# Tuning a minibinder against a possible transcriptional regulator from Mycobacteriales

The starting design is a 67-residue helical minibinder that rests its first and fourth helices against a possible transcriptional regulatory protein from Mycobacteriales.

Target sequence, possibly a single domain: MALLLREAIGDTLRSARSGQGKTLREVSDSARVSLGYLSEVERGRKEASSELLAAICGALDVPLSQVLSEVSERLARREAPVAASEAALASTAGSLSGIDVATKVVIPQVRAMAAA

Starting binder: SEVMREVMDILYKGADPKDVKAVQSAGHEERKRILKKLVEKYPNDPYVLLQYMIMLKTAEHVDELNN

Structure prediction before any mutation:
Amino acid sequence: MALLLREAIGDTLRSARSGQGKTLREVSDSARVSLGYLSEVERGRKEASSELLAAICGALDVPLSQVLSEVSERLARREAPVAASEAALASTAGSLSGIDVATKVVIPQVRAMAAA
Amino acid sequence: SEVMREVMDILYKGADPKDVKAVQSAGHEERKRILKKLVEKYPNDPYVLLQYMIMLKTAEHVDELNN
Repeated sequence: MALLLREAIGDTLRSARSGQGKTLREVSDSARVSLGYLSEVERGRKEASSELLAAICGALDVPLSQVLSEVSERLARREAPVAASEAALASTAGSLSGIDVATKVVIPQVRAMAAA
Repeated sequence: SEVMREVMDILYKGADPKDVKAVQSAGHEERKRILKKLVEKYPNDPYVLLQYMIMLKTAEHVDELNN
């Protein structure tokens, strides 16, 4: 399930639309999608295809690259604490490698398997 | 992590399965290199670019947390 990605995309698109003062109807009409579909995309309940993302960005008169930049920033902010924690654990294990060399390899692999 | 898994799911839909497998099996440094190449291979695919941008920006934020 791509829940976090769909939410980030939806939030970004809604923020852009609201920031321009445009209604769901105005954007949906311009992008040639149903109002209900756009509403579901903005709420993160539907995944937008590459073509649909481009159409919505065109309707908002916002570069697709700007939307991607904002989405990637939202997701990176959520991922960074997790990645920092994983790096800190690996660094600690590396610093203690002379003490516990055999177990440091297992710890990162177990976390990766648990994440799947 | 869950974010990276969700981004990988998008890549599956728009990319050659061999490219997806290469990203999944790579370590951190190798994955960064592979994703840069994939952006060049799929220059107009927004989800390939998105995956690369998330990786780069995550690294920046990790550096900020350590400073």

On binder helix 1, Glu6 hydrogen-bonds to the backbone of target Leu3, Leu4 and Leu5. Binder helix 4 runs along the target helix containing Leu68 through Ala80, mixing hydrophobic packing with hydrogen bonds.

All structures and outcomes here are computed, with a predicted interface score standing in for an experiment. Each candidate is made from the best design so far, called the parent, and compared with it. Residues belong to the binder unless marked as the target's.

## 1. Arg5→Lys + Gly14→Glu + Gln24→Ile

What follows from replacing three residues in helices 1 and 2 that make no steady target contact?

Result: The candidate is inferior by the score. The model cannot place it reliably, and the original contacts offer no explanation.

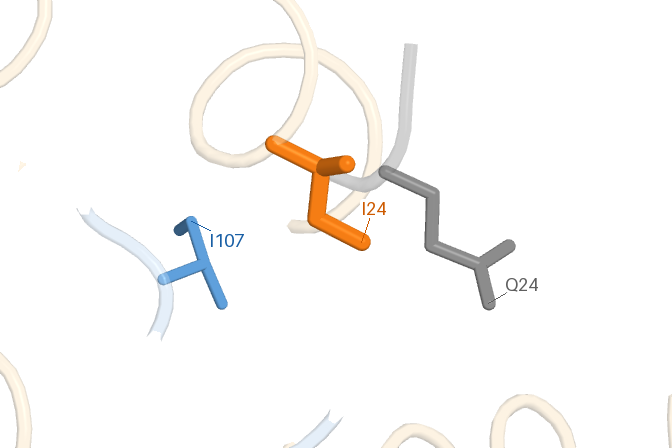
Gln24→Ile near target Ile107, with the old side chain gray, the new one orange and the target blue. In every panel, a dashed line is a polar contact in that particular model; the discussion ignores those that don't recur across predictions.

## 2. Arg5→Lys + Gln24→Ile + Lys32→Leu + Asp45→Glu

None of these residues holds a target contact. How do two earlier replacements fare alongside changes in helix 3 and the following loop?

Result: Superior by the score, this candidate becomes the parent. The pose shifts, and only Glu45 of the new residues reaches the target, grazing its Ser50. The longer side chain may help, but its effect is not isolated.

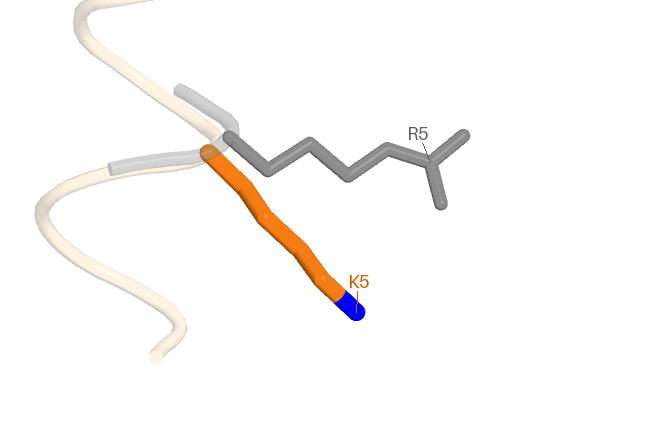
Arg5→Lys, with no target residue close enough to draw.

## 3. Gly14→Glu

Gly14 in helix 1 has no regular target partner. What does an acidic side chain do here on its own?

Result: The score is about level, and the parent stays. In a shifted pose, Glu14 brushes target Ser50, apparently too lightly to matter.

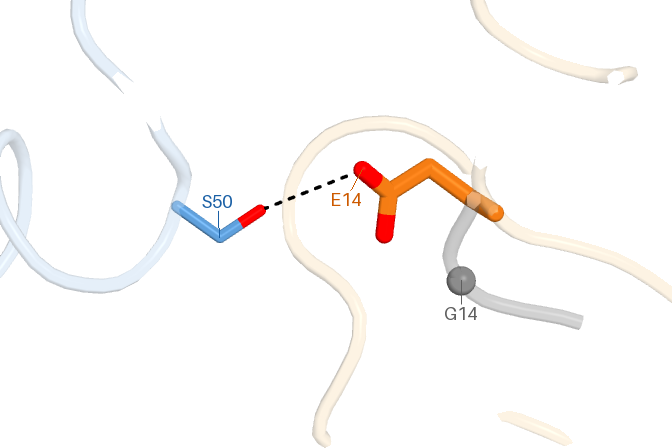
Gly14→Glu beside target Ser50.

## 4. Val3→Leu + Ile54→Lys + Leu65→Met

Val3 in helix 1 lies against target Leu75 and Glu79. On helix 4, Ile54 meets target Ser72 and Leu75, while Leu65 meets target Ala80. What happens when all three change?

Result: The candidate is far inferior by the score and has no dependable pose. A lysine charge beside hydrophobic target Leu75 is a plausible cause, though the other replacements may contribute.

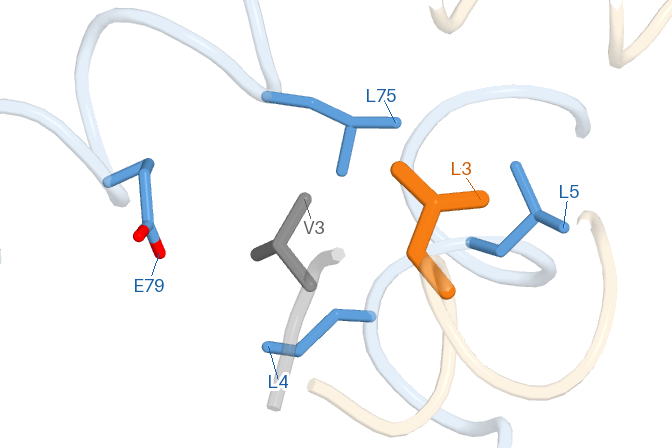
Val3→Leu with target Leu4, Leu5, Leu75 and Glu79.

## 5. Glu6→Ser + Glu45→Asp + Leu56→Tyr

Glu6 hydrogen-bonds to the backbone of target Leu3 and Leu5, Glu45 grazes target Ser50, and Leu56 has no steady partner. What comes of shortening the first two and making the third aromatic?

Result: By the score, this is far inferior, and its placement is uncertain. Glutamate suits the exposed backbone NH groups at the start of a helix, so short, neutral serine probably gives up both reach and favorable charge.

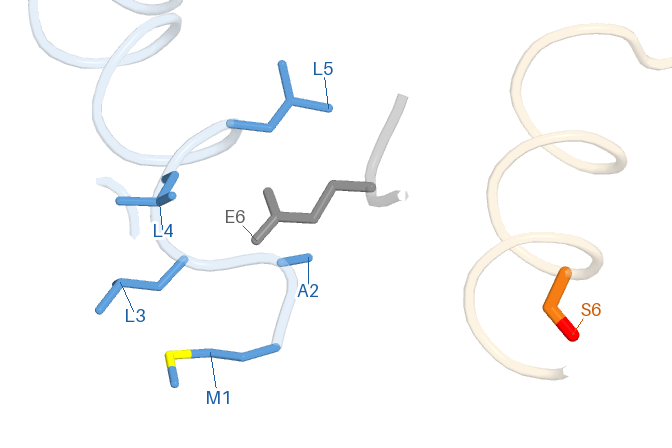
Glu6→Ser beside target Met1 through Leu5.

## 6. Glu6→Arg + Leu56→Phe + Ala59→Ile + Leu65→Lys

Glu6 holds the target backbone and Leu65 touches target Ala80, whereas Leu56 and Ala59 lack steady contacts. How does the design respond to two positive charges and extra bulk?

Result: It is far inferior by the score, with no reliable docking. Arginine cannot accept hydrogen bonds as glutamate does, making it a likely but unproven culprit.

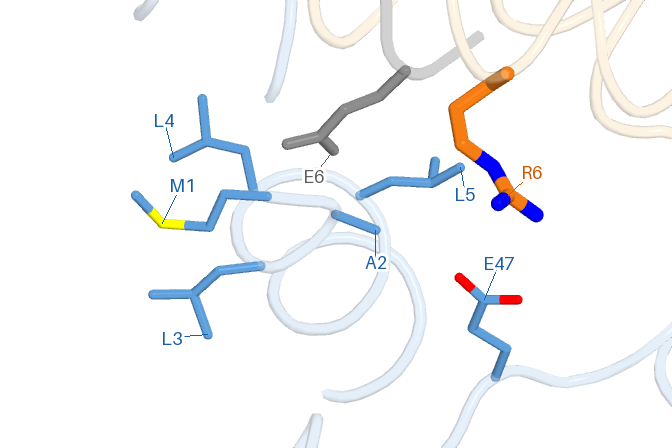
Glu6→Arg with target Met1 through Leu5 and Glu47.

## 7. Asn66→Asp

Asn66 sits in the binder's tail without a lasting target contact. Does a negative charge matter there?

Result: The replacement is inferior by the score. Asp66 also lacks a partner, while the pose shifts and Leu50 gains packing against target Leu68. These contacts do not explain the decline.

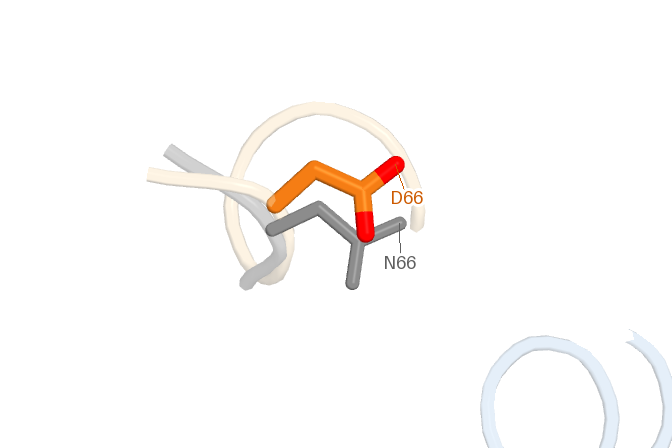
Asn66→Asp, with no target residue in drawing range.

## 8. Lys13→Asn + Ala59→Val + Glu60→Ile + Asn66→Phe

Only Lys13, on helix 1, touches the target, lightly, at its Glu47. What if that charge goes and the binder's far end becomes more hydrophobic?

Result: The candidate proves far inferior by the score, and no trustworthy pose emerges. Lost charge attraction or exposed hydrophobic surface might contribute, but the contacts leave the cause open.

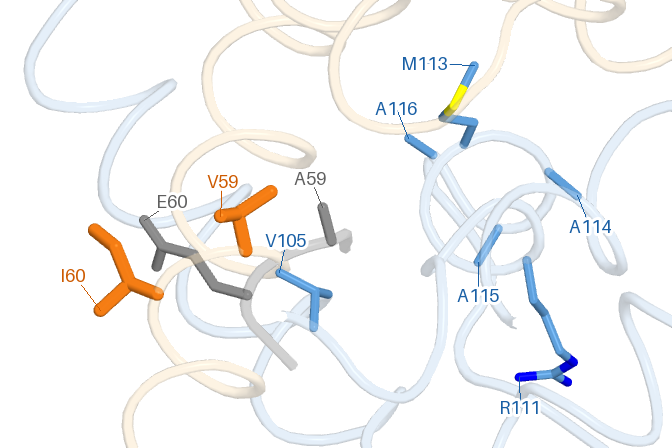
Ala59→Val + Glu60→Ile with target Val105, Arg111 and Met113 through Ala116.

## 9. Leu32→Lys + Ile34→Leu + Ala59→Leu

These residues in helices 3 and 4 have no steady target partners. Does the interface register their replacement?

Result: This version is inferior by the score. The new side chains form no lasting contacts, but the binder moves. Lys57 gains a hydrogen bond to target Ser72, while Ser1 and Val3 lose target Glu79 and Glu6 loses target Ala2. A looser helix 1 may account for the decline.

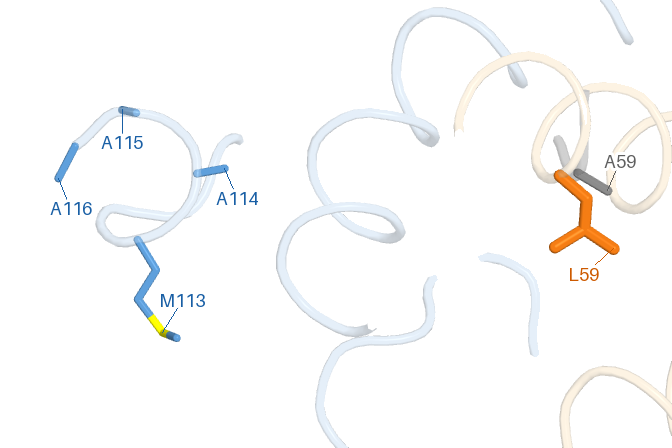
Ala59→Leu near target Met113 through Ala116.

## 10. Glu6→Met + Pro46→Trp + Tyr47→Gln + Thr58→Ile

Glu6 bonds to the target backbone. On helix 4, Pro46 nestles against target Ser50, Leu64 and Leu68, and Thr58 meets target Glu79. Tyr47 touches target Ile9 and Ser50 and hydrogen-bonds to the backbone of target Ala48. How do different side chains fare here?

Result: They are far inferior by the score, leaving the pose unresolved. Methionine lacks the carboxylate, tryptophan may crowd proline's niche, and glutamine removes an aromatic surface. Any of these could be responsible.

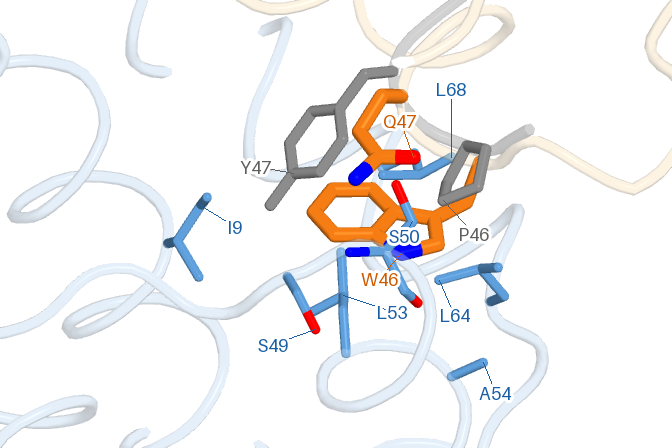
Pro46→Trp + Tyr47→Gln among target residues including Ile9, Ser50, Leu64 and Leu68.

## 11. Val39→Ile + Gln51→Met + Glu60→Gln

Val39 in helix 3 and Gln51 and Glu60 in helix 4 make no consistent target contact. What do added hydrophobicity and one less charge bring?

Result: The candidate is far superior by the score and becomes the parent. None of the new residues steadily touches the target. The pose adjusts so that Glu6 and Val7 meet target Leu5 and Ile10 meets target Glu47, while Lys57 loses a salt bridge to target Glu73. Altered packing within the binder may seat helix 1 better.

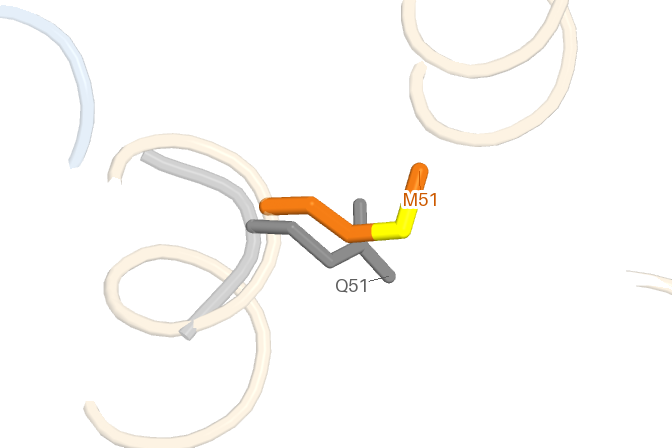
Gln51→Met, with no target residue near enough to show.

## 12. Ile10→Phe + Lys57→Leu

Ile10 rests against target Glu47. Lys57 hydrogen-bonds to target Ser69 and Ser72 and lies along target Glu73. What happens with an aromatic ring at the first site and leucine at the second?

Result: The pair is far inferior by the score. Phe10 only skims target Met1, and Leu57 meets target Ser72, Ala76, Thr92 and Leu96 in a changed pose, with Glu6 and Val7 losing their packing against target Leu5. Leucine cannot supply lysine's hydrogen bonds, which may help align helix 4.

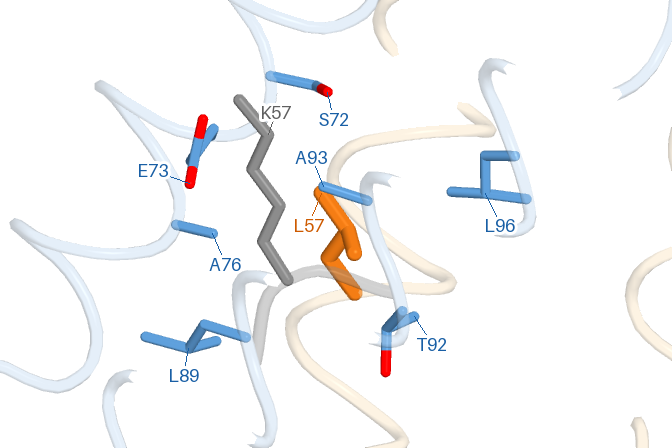
Lys57→Leu with target residues including Ser72, Ala76, Thr92 and Leu96.

## 13. Pro43→Lys

Pro43 lies in the loop before helix 4, without a steady target contact. What does a more flexible, charged residue do?

Result: It is superior by the score and is carried forward. Lys43 stays off the interface, but Met4 now meets target Glu79, Tyr47 meets target Met1, and Met51 meets target Leu5. The helix 1 packing gained in candidate 11 is lost. The benefit seems indirect, perhaps because a freer loop lets the helices resettle.

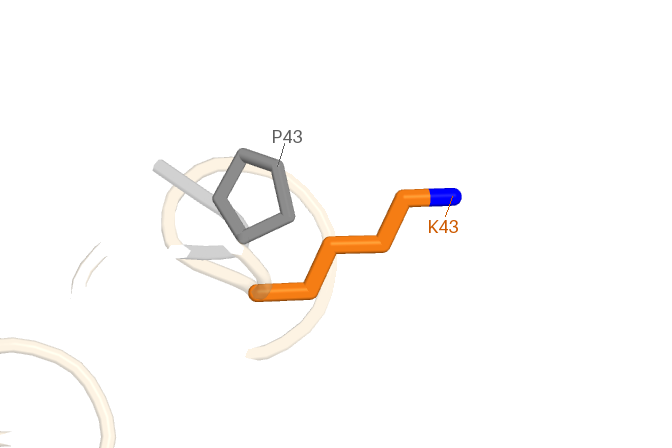
Pro43→Lys, with no target residue close enough to appear.

## 14. Gly14→Glu

Gly14 still lacks a regular target partner. How does glutamate behave in the current parent?

Result: Here it is inferior by the score. Glu14 hydrogen-bonds to the backbone of target Ser50, and Lys13 pairs with target Glu47, but the contacts just gained by Met4, Tyr47 and Met51 disappear. Since this replacement is neutral in candidate 3, its cost probably depends on the packing it displaces.

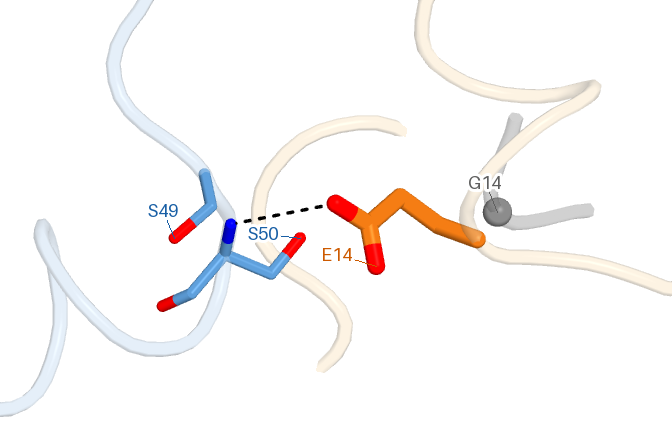
Gly14→Glu beside target Ser49 and Ser50.

## 15. Ile10→Met + Leu32→Lys

Ile10 now only grazes target Leu5, and Leu32 has no steady contact. What follows from an unbranched side chain at 10 and the original lysine at 32?

Result: Superior by the score, this becomes the parent. Met10 lies against target Met1, while Lys32 has no target partner. As the pose shifts, Glu2 forms a salt bridge with target Arg78, Val3 packs against that arginine, and Glu6 gains a hydrogen bond to the backbone of target Leu3. Flexible methionine may fit the target's N-terminus better, although neither replacement is tested alone.

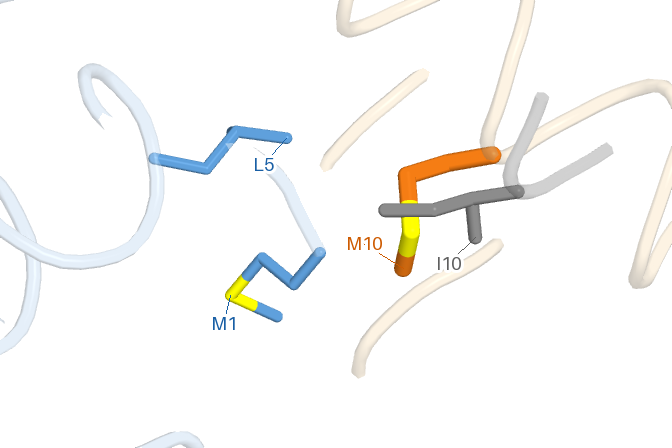
Ile10→Met with target Met1 and Leu5.

## 16. Lys5→Glu + Asp9→Glu + Thr58→Lys + His61→Ile

Lys5 and Asp9 lack steady contacts, and Thr58 touches target Glu79. His61 hydrogen-bonds to target Glu73 and rests on target Ala76, Arg77 and Ala80. What does reworking these polar positions do?

Result: The candidate is far inferior by the score. Lys58 forms a salt bridge with target Glu79, but Ile61 lacks histidine's hydrogen bond. In the shifted pose, Glu9 approaches target Glu47, and Glu2 leaves target Arg78 and nears target Glu79. Repulsion and lost polar contacts probably outweigh the new bridge.

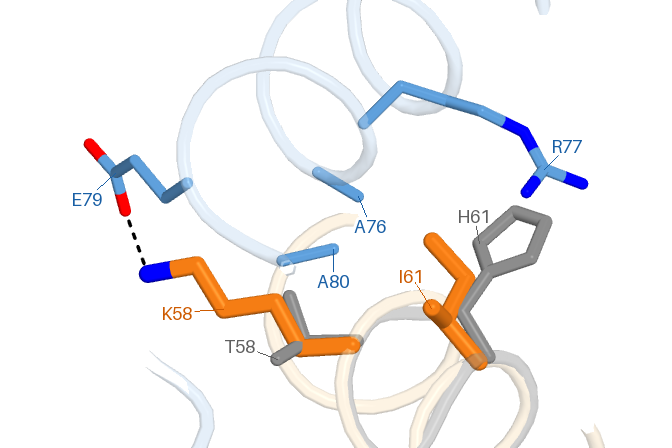
Thr58→Lys + His61→Ile with target Ala76, Arg77, Glu79 and Ala80.

## What this target wants from a binder

Candidate 15 is the best design, far superior to the start by the score. It carries Arg5→Lys + Ile10→Met + Gln24→Ile + Val39→Ile + Pro43→Lys + Asp45→Glu + Gln51→Met + Glu60→Gln.

Final binder: SEVMKEVMDMLYKGADPKDVKAVISAGHEERKRILKKLIEKYKNEPYVLLMYMIMLKTAQHVDELNN

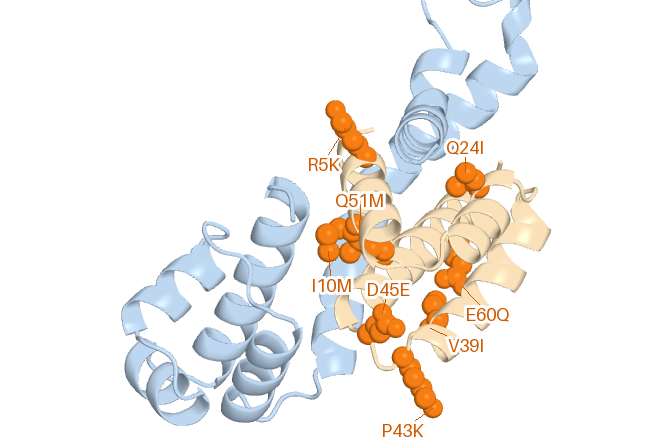
The final complex, with the target pale blue, the binder pale orange and side chains that differ from the start as orange spheres.

On helix 1, the predictions favor glutamate at 6, reaching the backbone of target Leu3 through Leu5. Every candidate replacing it is far inferior, though each has other changes too. Met10 covers target Met1, and acidic Glu2 complements target Arg78.

On helix 4, they favor keeping compact Pro46 and aromatic Tyr47 near target Ser50, with hydrophobic side chains at 49, 50, 51, 53 and 54 facing target Leu5, Leu68, Val71 and Leu75. Positions 57 and 61 appear to need hydrogen-bond donors for target Ser69, Ser72 and Glu73.

The predictions argue against charge at hydrophobic contacts, acids close to target Glu47 or Glu79, glutamate at 14 and aspartate at 66. They favor preserving the central contacts and varying the positions around them, where replacements can change how the whole binder sits.